A lysine projects from a helix of the target, a bacterial UPF0033 domain-containing protein, amid nonpolar side chains and other lysines. An 82-residue minibinder is modelled against this site. Every structure and binding effect described here is predicted by computation, not measured.

Target sequence: MSITAQQELDAKGLNCPLPILRTKKALKDMAVGDVLKIIATDPGAVKDFEAFAKQTGNELLSAEEGGGVYTFFMKKLK

Starting binder sequence: GVSLRDVMRDVLREEGVSERRFWNLVNASPEGREAFREFLRIEREIRRVFRELGDHDYRLMRFLLRLAIRQNLRELRAIANQ

Here is the predicted structure of the unmutated complex.
């Protein structure tokens, strides 16, 4: 509810690992401290985004699911 | 860099799938062959993005390649079970 995102990435319909790859590109142009909202439909995305955040040192603030749609908020820390 | 052959070997070992079994899955049907060709397109796209960004984080590239290989294997298994 209260998470504000500076950018949004629509990754609906994309299969692993394309949502992650698109996220990597989007984060490149963002300022440290900014939050990216990612919307995906691949059920494997939750574990993938958790691992991506750990691998890159960014923070996954939230991961939510409703009606086959997965919404992630990722804070750029590096 | 990152060797696709090495990453694939590691993933197949982790999944308990021999290389022989993997290629049998690929070659068993036109759908299997197309799934593998799509995987190759994704592998090229991963490398293109890293090159475009000037990114030398090979651990992250390996991570993404591992995800792509696992997805390809899941698709191949699903095709074989139809």
């Amino acid at each position: 509810m209260s998470i504000t995102a500076q950018q949004e990435l629509d990754a609906k319909g994309l299969n692993c690992p394309l949502p992650i790859l698109r996220t990597k590109k989007a984060l490149k142009d963002m300022a440290v401290g900014d939050v990216l909202k990612i919307i995906a439909t691949d059920p494997g995305a939750v574990k993938d985004f958790e691992a991506f955040a750990k691998q890159t040192g960014n923070e996954l603030l939230s991961a939510e699911e409703g009606g086959g749609v997965y919404t992630f908020f990722m804070k750029k820390l590096k | 860099g990152v060797s696709l052959r090495d990453v694939m070997r590691d993933v197949l070992r982790e999944e308990g799938v021999s290389e022989r079994r993997f290629w049998n899955l690929v070659n068993a049907s036109p759908e299997g062959r197309e799934a593998f060709r799509e995987f190759l397109r994704i592998e090229r796209e991963i490398r293109r993005v890293f090159r475009e960004l000037g990114d030398h984080d090979y651990r992250l590239m390996r991570f993404l390649l591992r995800l792509a290989i696992r997805q390809n294997l899941r698709e191949l298994r699903a095709i074989a079970n139809q």

That lysine, the target's K24, forms a salt bridge with binder D55, in the loop between helices 3 and 4. Helix 3 lies along the target's L21, K25 and K28, while helix 4 covers its C16, P17, I20 and F52. Each trial edits the binder and is compared with the baseline, the best design so far.

Trial 1 combines E45K in helix 3 with E75D in helix 4 and ranks level with the baseline. K45 packs against the target's L21 but brings a positive charge near its R22, effects that may cancel. D75 gives up a marginal touch on target N15.

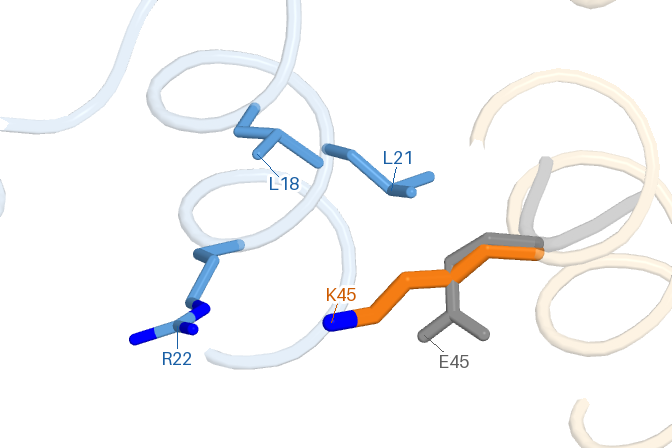
E45K beside target L18, L21 and R22, with the old side chain gray, the new one orange and the target's residues blue. These views use one predicted model apiece and draw its polar contacts as dashes; the text counts only contacts that most of the models share.

Trial 2, D55K with L67E, scores far below the baseline. Reversing the loop's charge removes the salt bridge to target K24. In helix 4, E67 loses leucine's packing on target P17 and places a negative charge near target D48. Either edit could account for the fall.

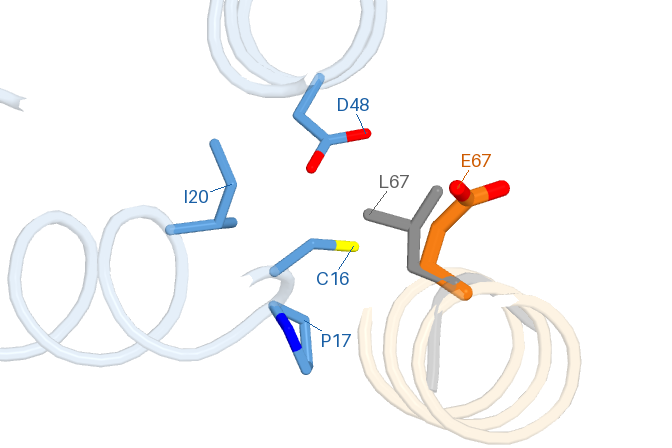
L67E with target C16, P17, I20 and D48.

In trial 3, R48W and V49F in helix 3 underperform badly in silico. W48 removes a positive charge near target K25 but finds no steady partner. F49 touches target L21 and K25 as valine does, while binder L53 and D55 stop packing on target K24. Added bulk may be displacing the helix.

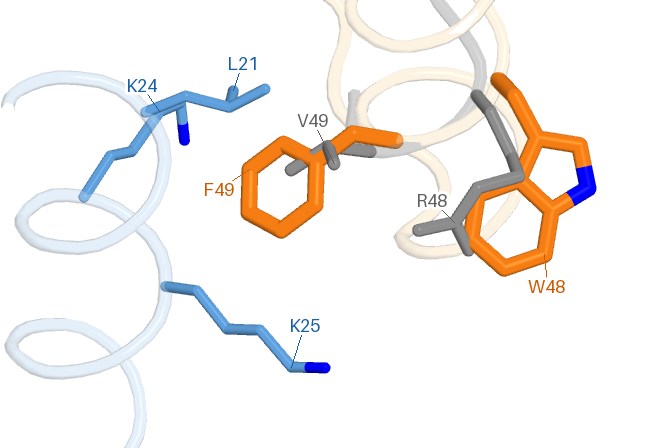
V49F and R48W near target L21, K24 and K25.

Trial 4 pairs L53Q with L67F and ranks lower. Q53, in helix 3, trades packing on target K24 and K25 for a hydrogen bond to K24. F67 keeps the target's C16 and D48 but loses its P17. This trial alone cannot apportion the loss.

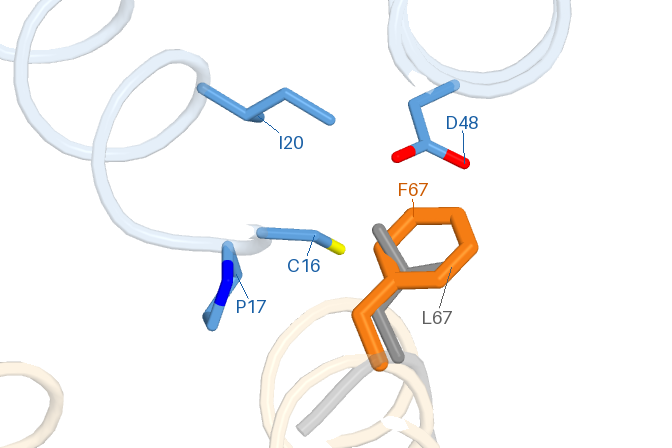
L67F with target C16, P17, I20 and D48.

With D55R and A68E, trial 5 falls far below the baseline. No reliable bound arrangement emerges, so new contacts cannot be read. Plausibly, arginine repels target K24, while glutamate is too large and polar for alanine's place in helix 4 against target P17.

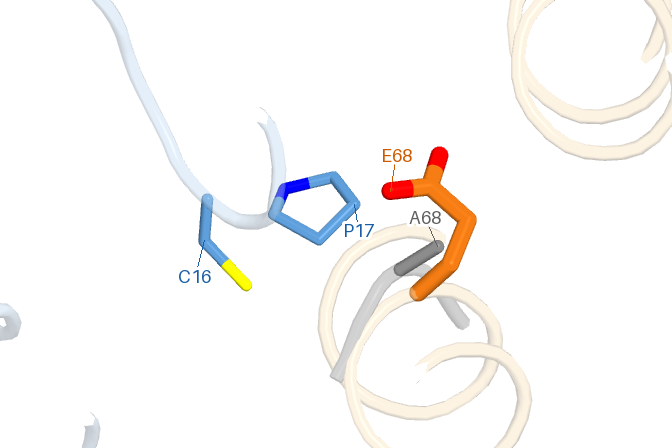
A68E beside target C16 and P17.

Trial 6, N24D in the binder's helix 2, leaves the ranking essentially unchanged. Neither side chain makes lasting contact with the target.

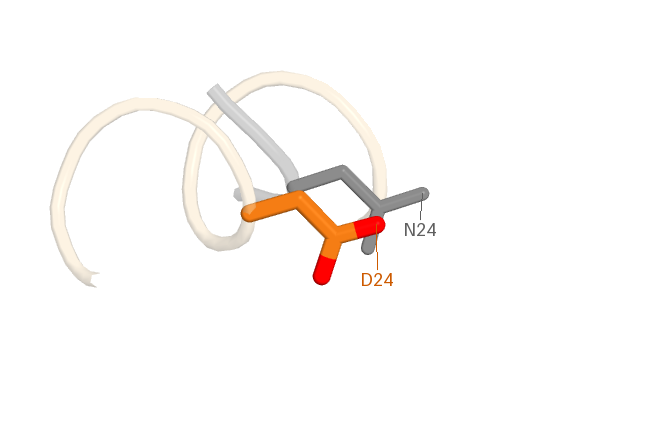
N24D, with no target residue near enough to draw.

R59S, in trial 7, also scores on a par with the baseline. In helix 4, serine hydrogen-bonds to target Q55, which arginine only grazes. An exposed bond competes with water, perhaps explaining why it adds so little.

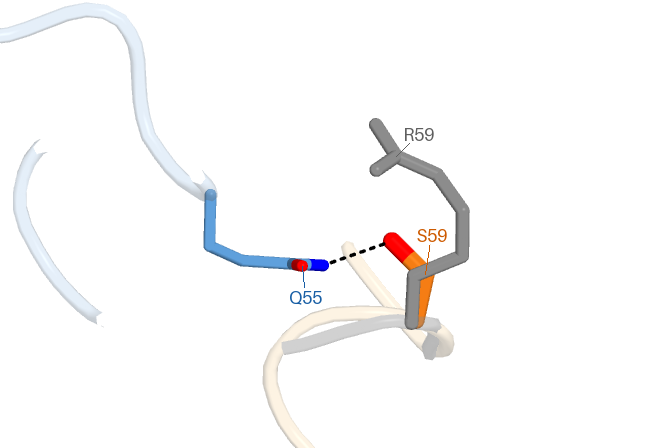
R59S beside target Q55.

Trial 8 introduces L53A and L60N and ranks about the same. A53 retains only target K28. In helix 4, N60 exchanges packing on target K24, F52 and T56 for hydrogen bonds to target K24 and Q55. Polar contacts may compensate for the lost nonpolar surface.

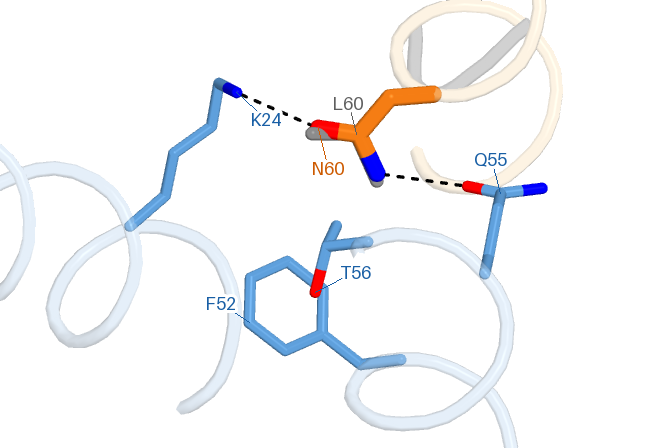
L60N among target K24, F52, Q55 and T56.

Trial 9 makes L53Q alone and outperforms the baseline in silico. Glutamine still packs on target K28, and its amide hydrogen-bonds to target K24, which leucine cannot do. Binder Q71 also gains contact with target N15, although D55 packs less against K24. A polar side chain appears to suit this lysine-rich patch, and L67F now looks responsible for the loss in trial 4. This design becomes the baseline.

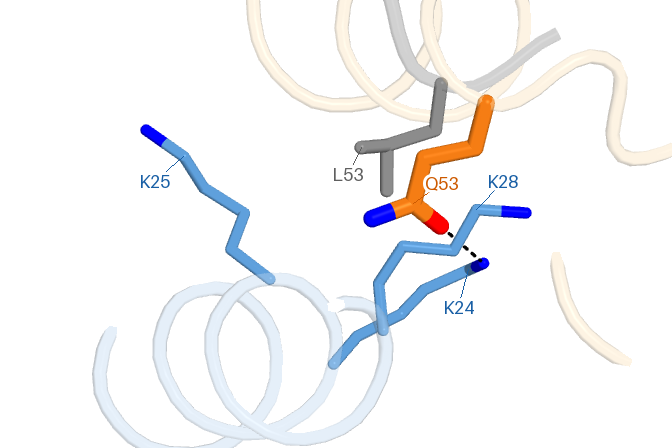
L53Q with target K24, K25 and K28.

In trial 10, I42V and D57S score level with the new baseline. Valine in helix 3 is one carbon smaller than isoleucine yet preserves the packing on target P17 and L18. In the loop, S57 loses only a faint contact with target Q55.

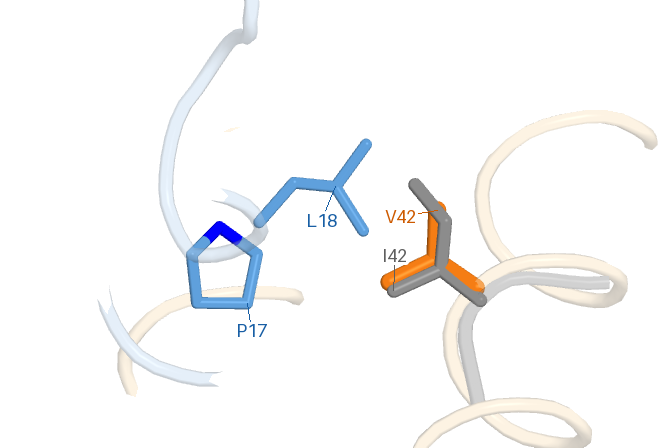
I42V against target P17 and L18.

Trial 11 couples D57S with R77Q, and the ranking barely moves. S57 again loses touch with target Q55, and position 77 in helix 4 has no steady partner before or after.

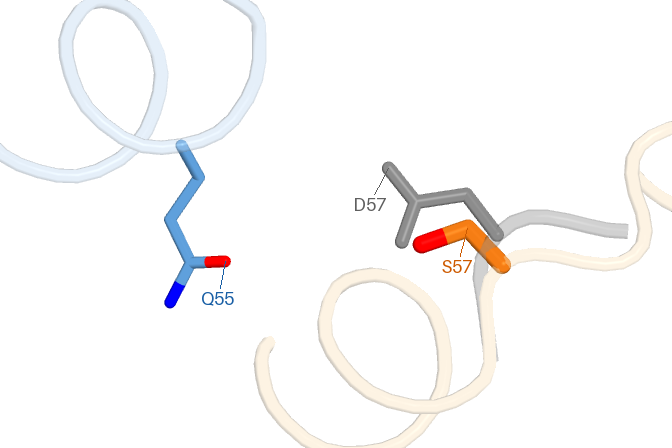
D57S near target Q55.

D6E in helix 1 and Y58D in helix 4 make up trial 12, which ranks alongside the baseline. Neither position engages the target, which probably explains why even replacing a ring with an acid is tolerated.

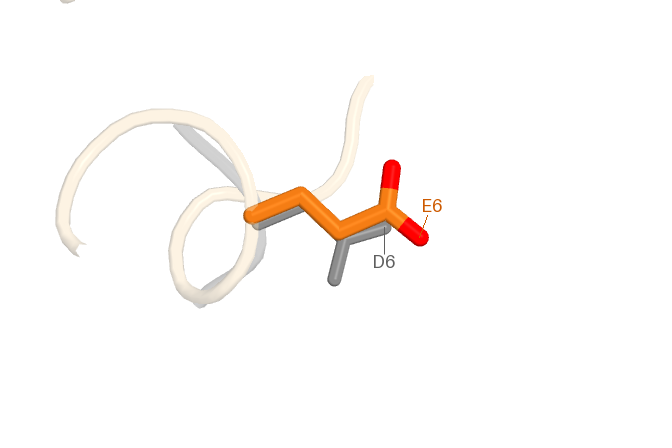
D6E, with no target residue within drawing range.

Trial 13, I42V with L64F, scores above the baseline. V42 keeps its contacts with target P17 and L18. In helix 4, L64 packs only on target I20, whereas F64 reaches P17, I20, L21, K24 and F52. Binder F63 gains target I20, although L60 loses target F52 and L67 loses target D48. Since I42V made no evident difference in trial 10, the likely cause is the ring filling a nonpolar hollow that leucine leaves partly empty. Both edits enter the baseline.

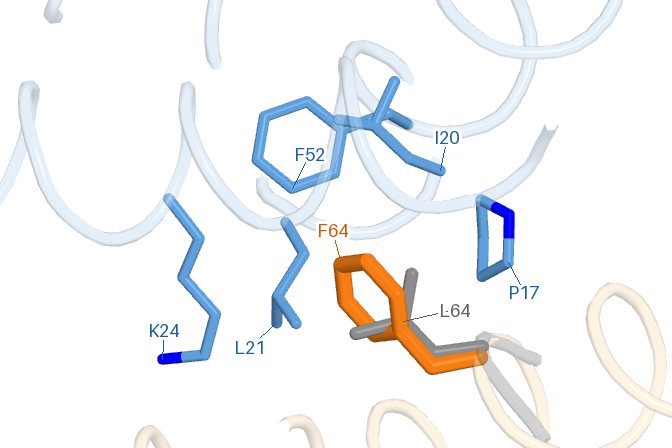
L64F among target P17, I20, L21, K24 and F52.

Trial 14 applies G32A and V42T, both in helix 3, and scores about the same. Position 32 stays clear of the target. Threonine, branched like valine, still packs on target P17 and L18, suggesting that its shape suffices despite the hydroxyl.

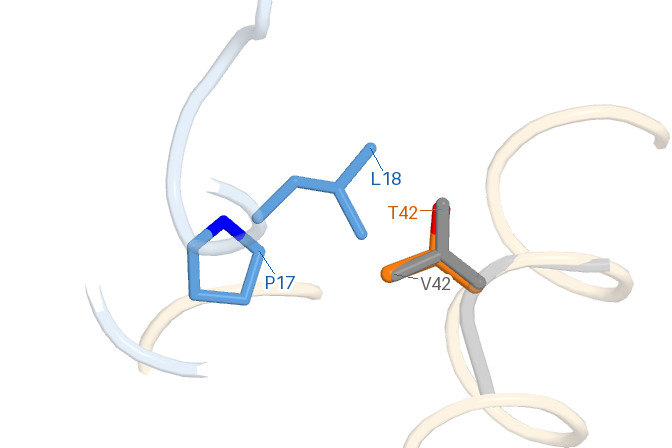
V42T against target P17 and L18.

R74D, in trial 15, ranks neither higher nor lower. Reversing this helix 4 charge costs only a glancing contact with target C16.

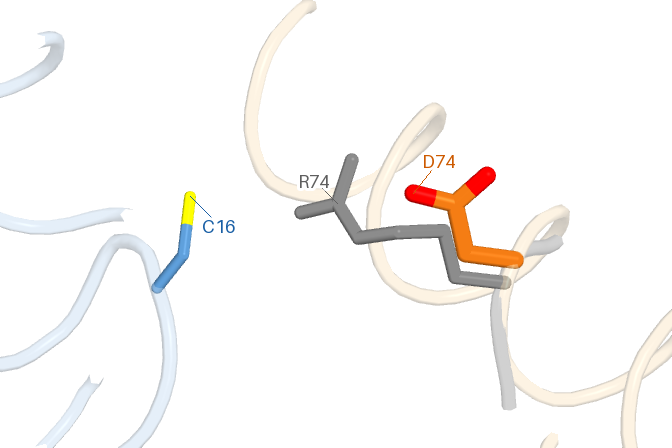
R74D near target C16.

In trial 16, R48P and F63L underperform in silico. L63, in helix 4, keeps target A51 and Q55 but loses the ring's packing on target I20 and F52. P48 removes the charge near target K25, but proline can distort a helix, and nearby binder I46 loses target L21. Some new packing on target K24 and F52 does not make up the difference, and neither edit can be singled out.

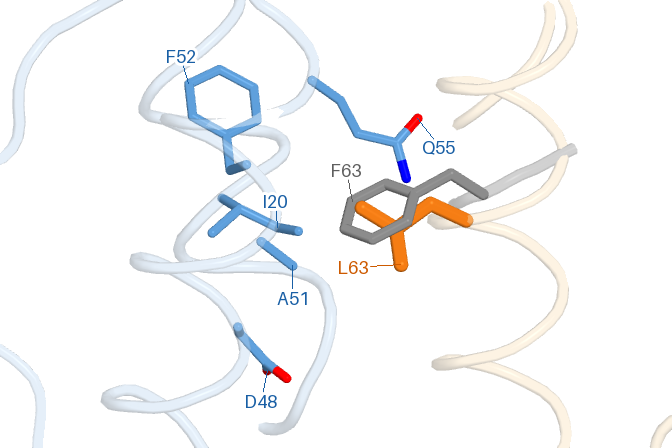
F63L with target I20, D48, A51, F52 and Q55.

Trial 17 makes V49W alone and ranks far lower. Tryptophan keeps target L21 and K25 and adds R22, but binder Q53 loses its hydrogen bonds to target K24, and F63 loses target I20. The large ring seems to wedge the surfaces apart, at the expense of contacts elsewhere.

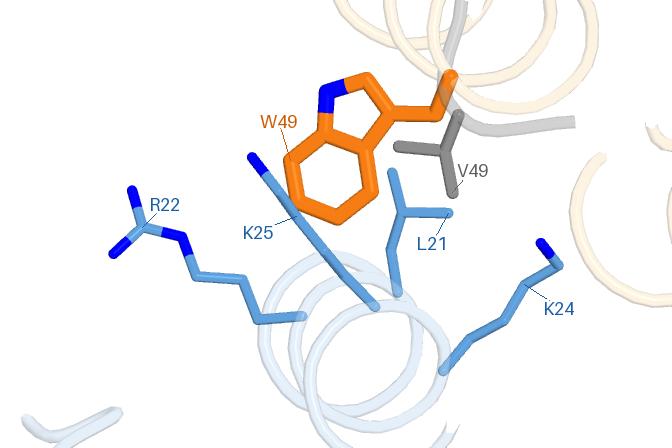
V49W against target L21, R22, K24 and K25.

Trial 18, R48F, scores level with the baseline. The like-charge pairing with target K25 disappears and binder E45 gains a salt bridge to target R22, but F48 has no steady contact. The contacts do not explain the lack of gain. Tolerance of a ring here points to V49F as the likelier problem in trial 3.

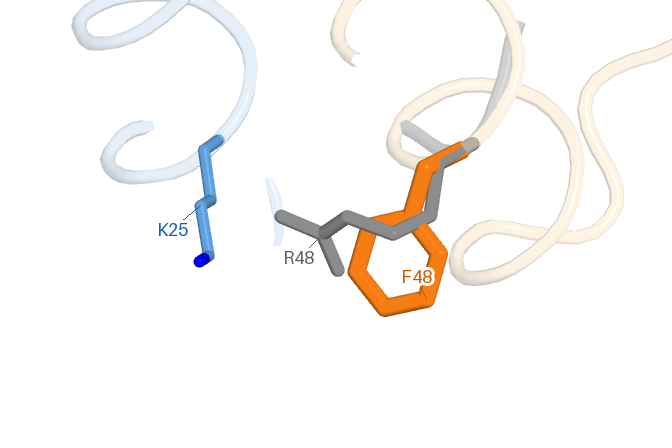
R48F near target K25.

The best design is that of trial 13, carrying I42V, L53Q and L64F. It ranks far above the start, with a confidently predicted interface.

Final binder sequence: GVSLRDVMRDVLREEGVSERRFWNLVNASPEGREAFREFLRVEREIRRVFREQGDHDYRLMRFFLRLAIRQNLRELRAIANQ

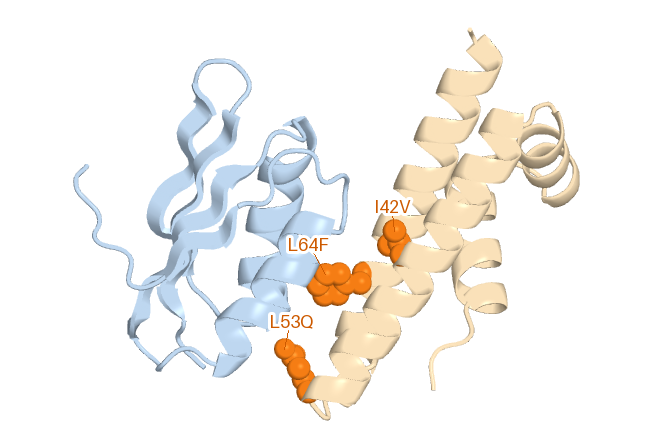
The final complex, with the target pale blue, the binder pale orange and side chains that differ from the start shown as orange spheres.

Against this target, the predictions favor an aromatic core with polar partners for K24. Phenylalanine at binder position 64 fills the space among target P17, I20, L21 and F52, supported by F63. Glutamine at binder position 53 hydrogen-bonds to target K24, and aspartate at 55 supplies its salt bridge. Compact side chains suit the close approaches: V49 against target L21 and K25, and isoleucine, valine or threonine at 42 against target P17 and L18. Binder L67 and A68 complete the cover over P17.

The predictions most clearly disfavor a large ring at binder position 49, and probably one at 67. Positive charge at 55, acids at 67 or 68, proline at 48 and leucine at 63 are also best avoided, though each appears only in a paired edit. Changes at the rim or away from the interface have little predicted effect on binding.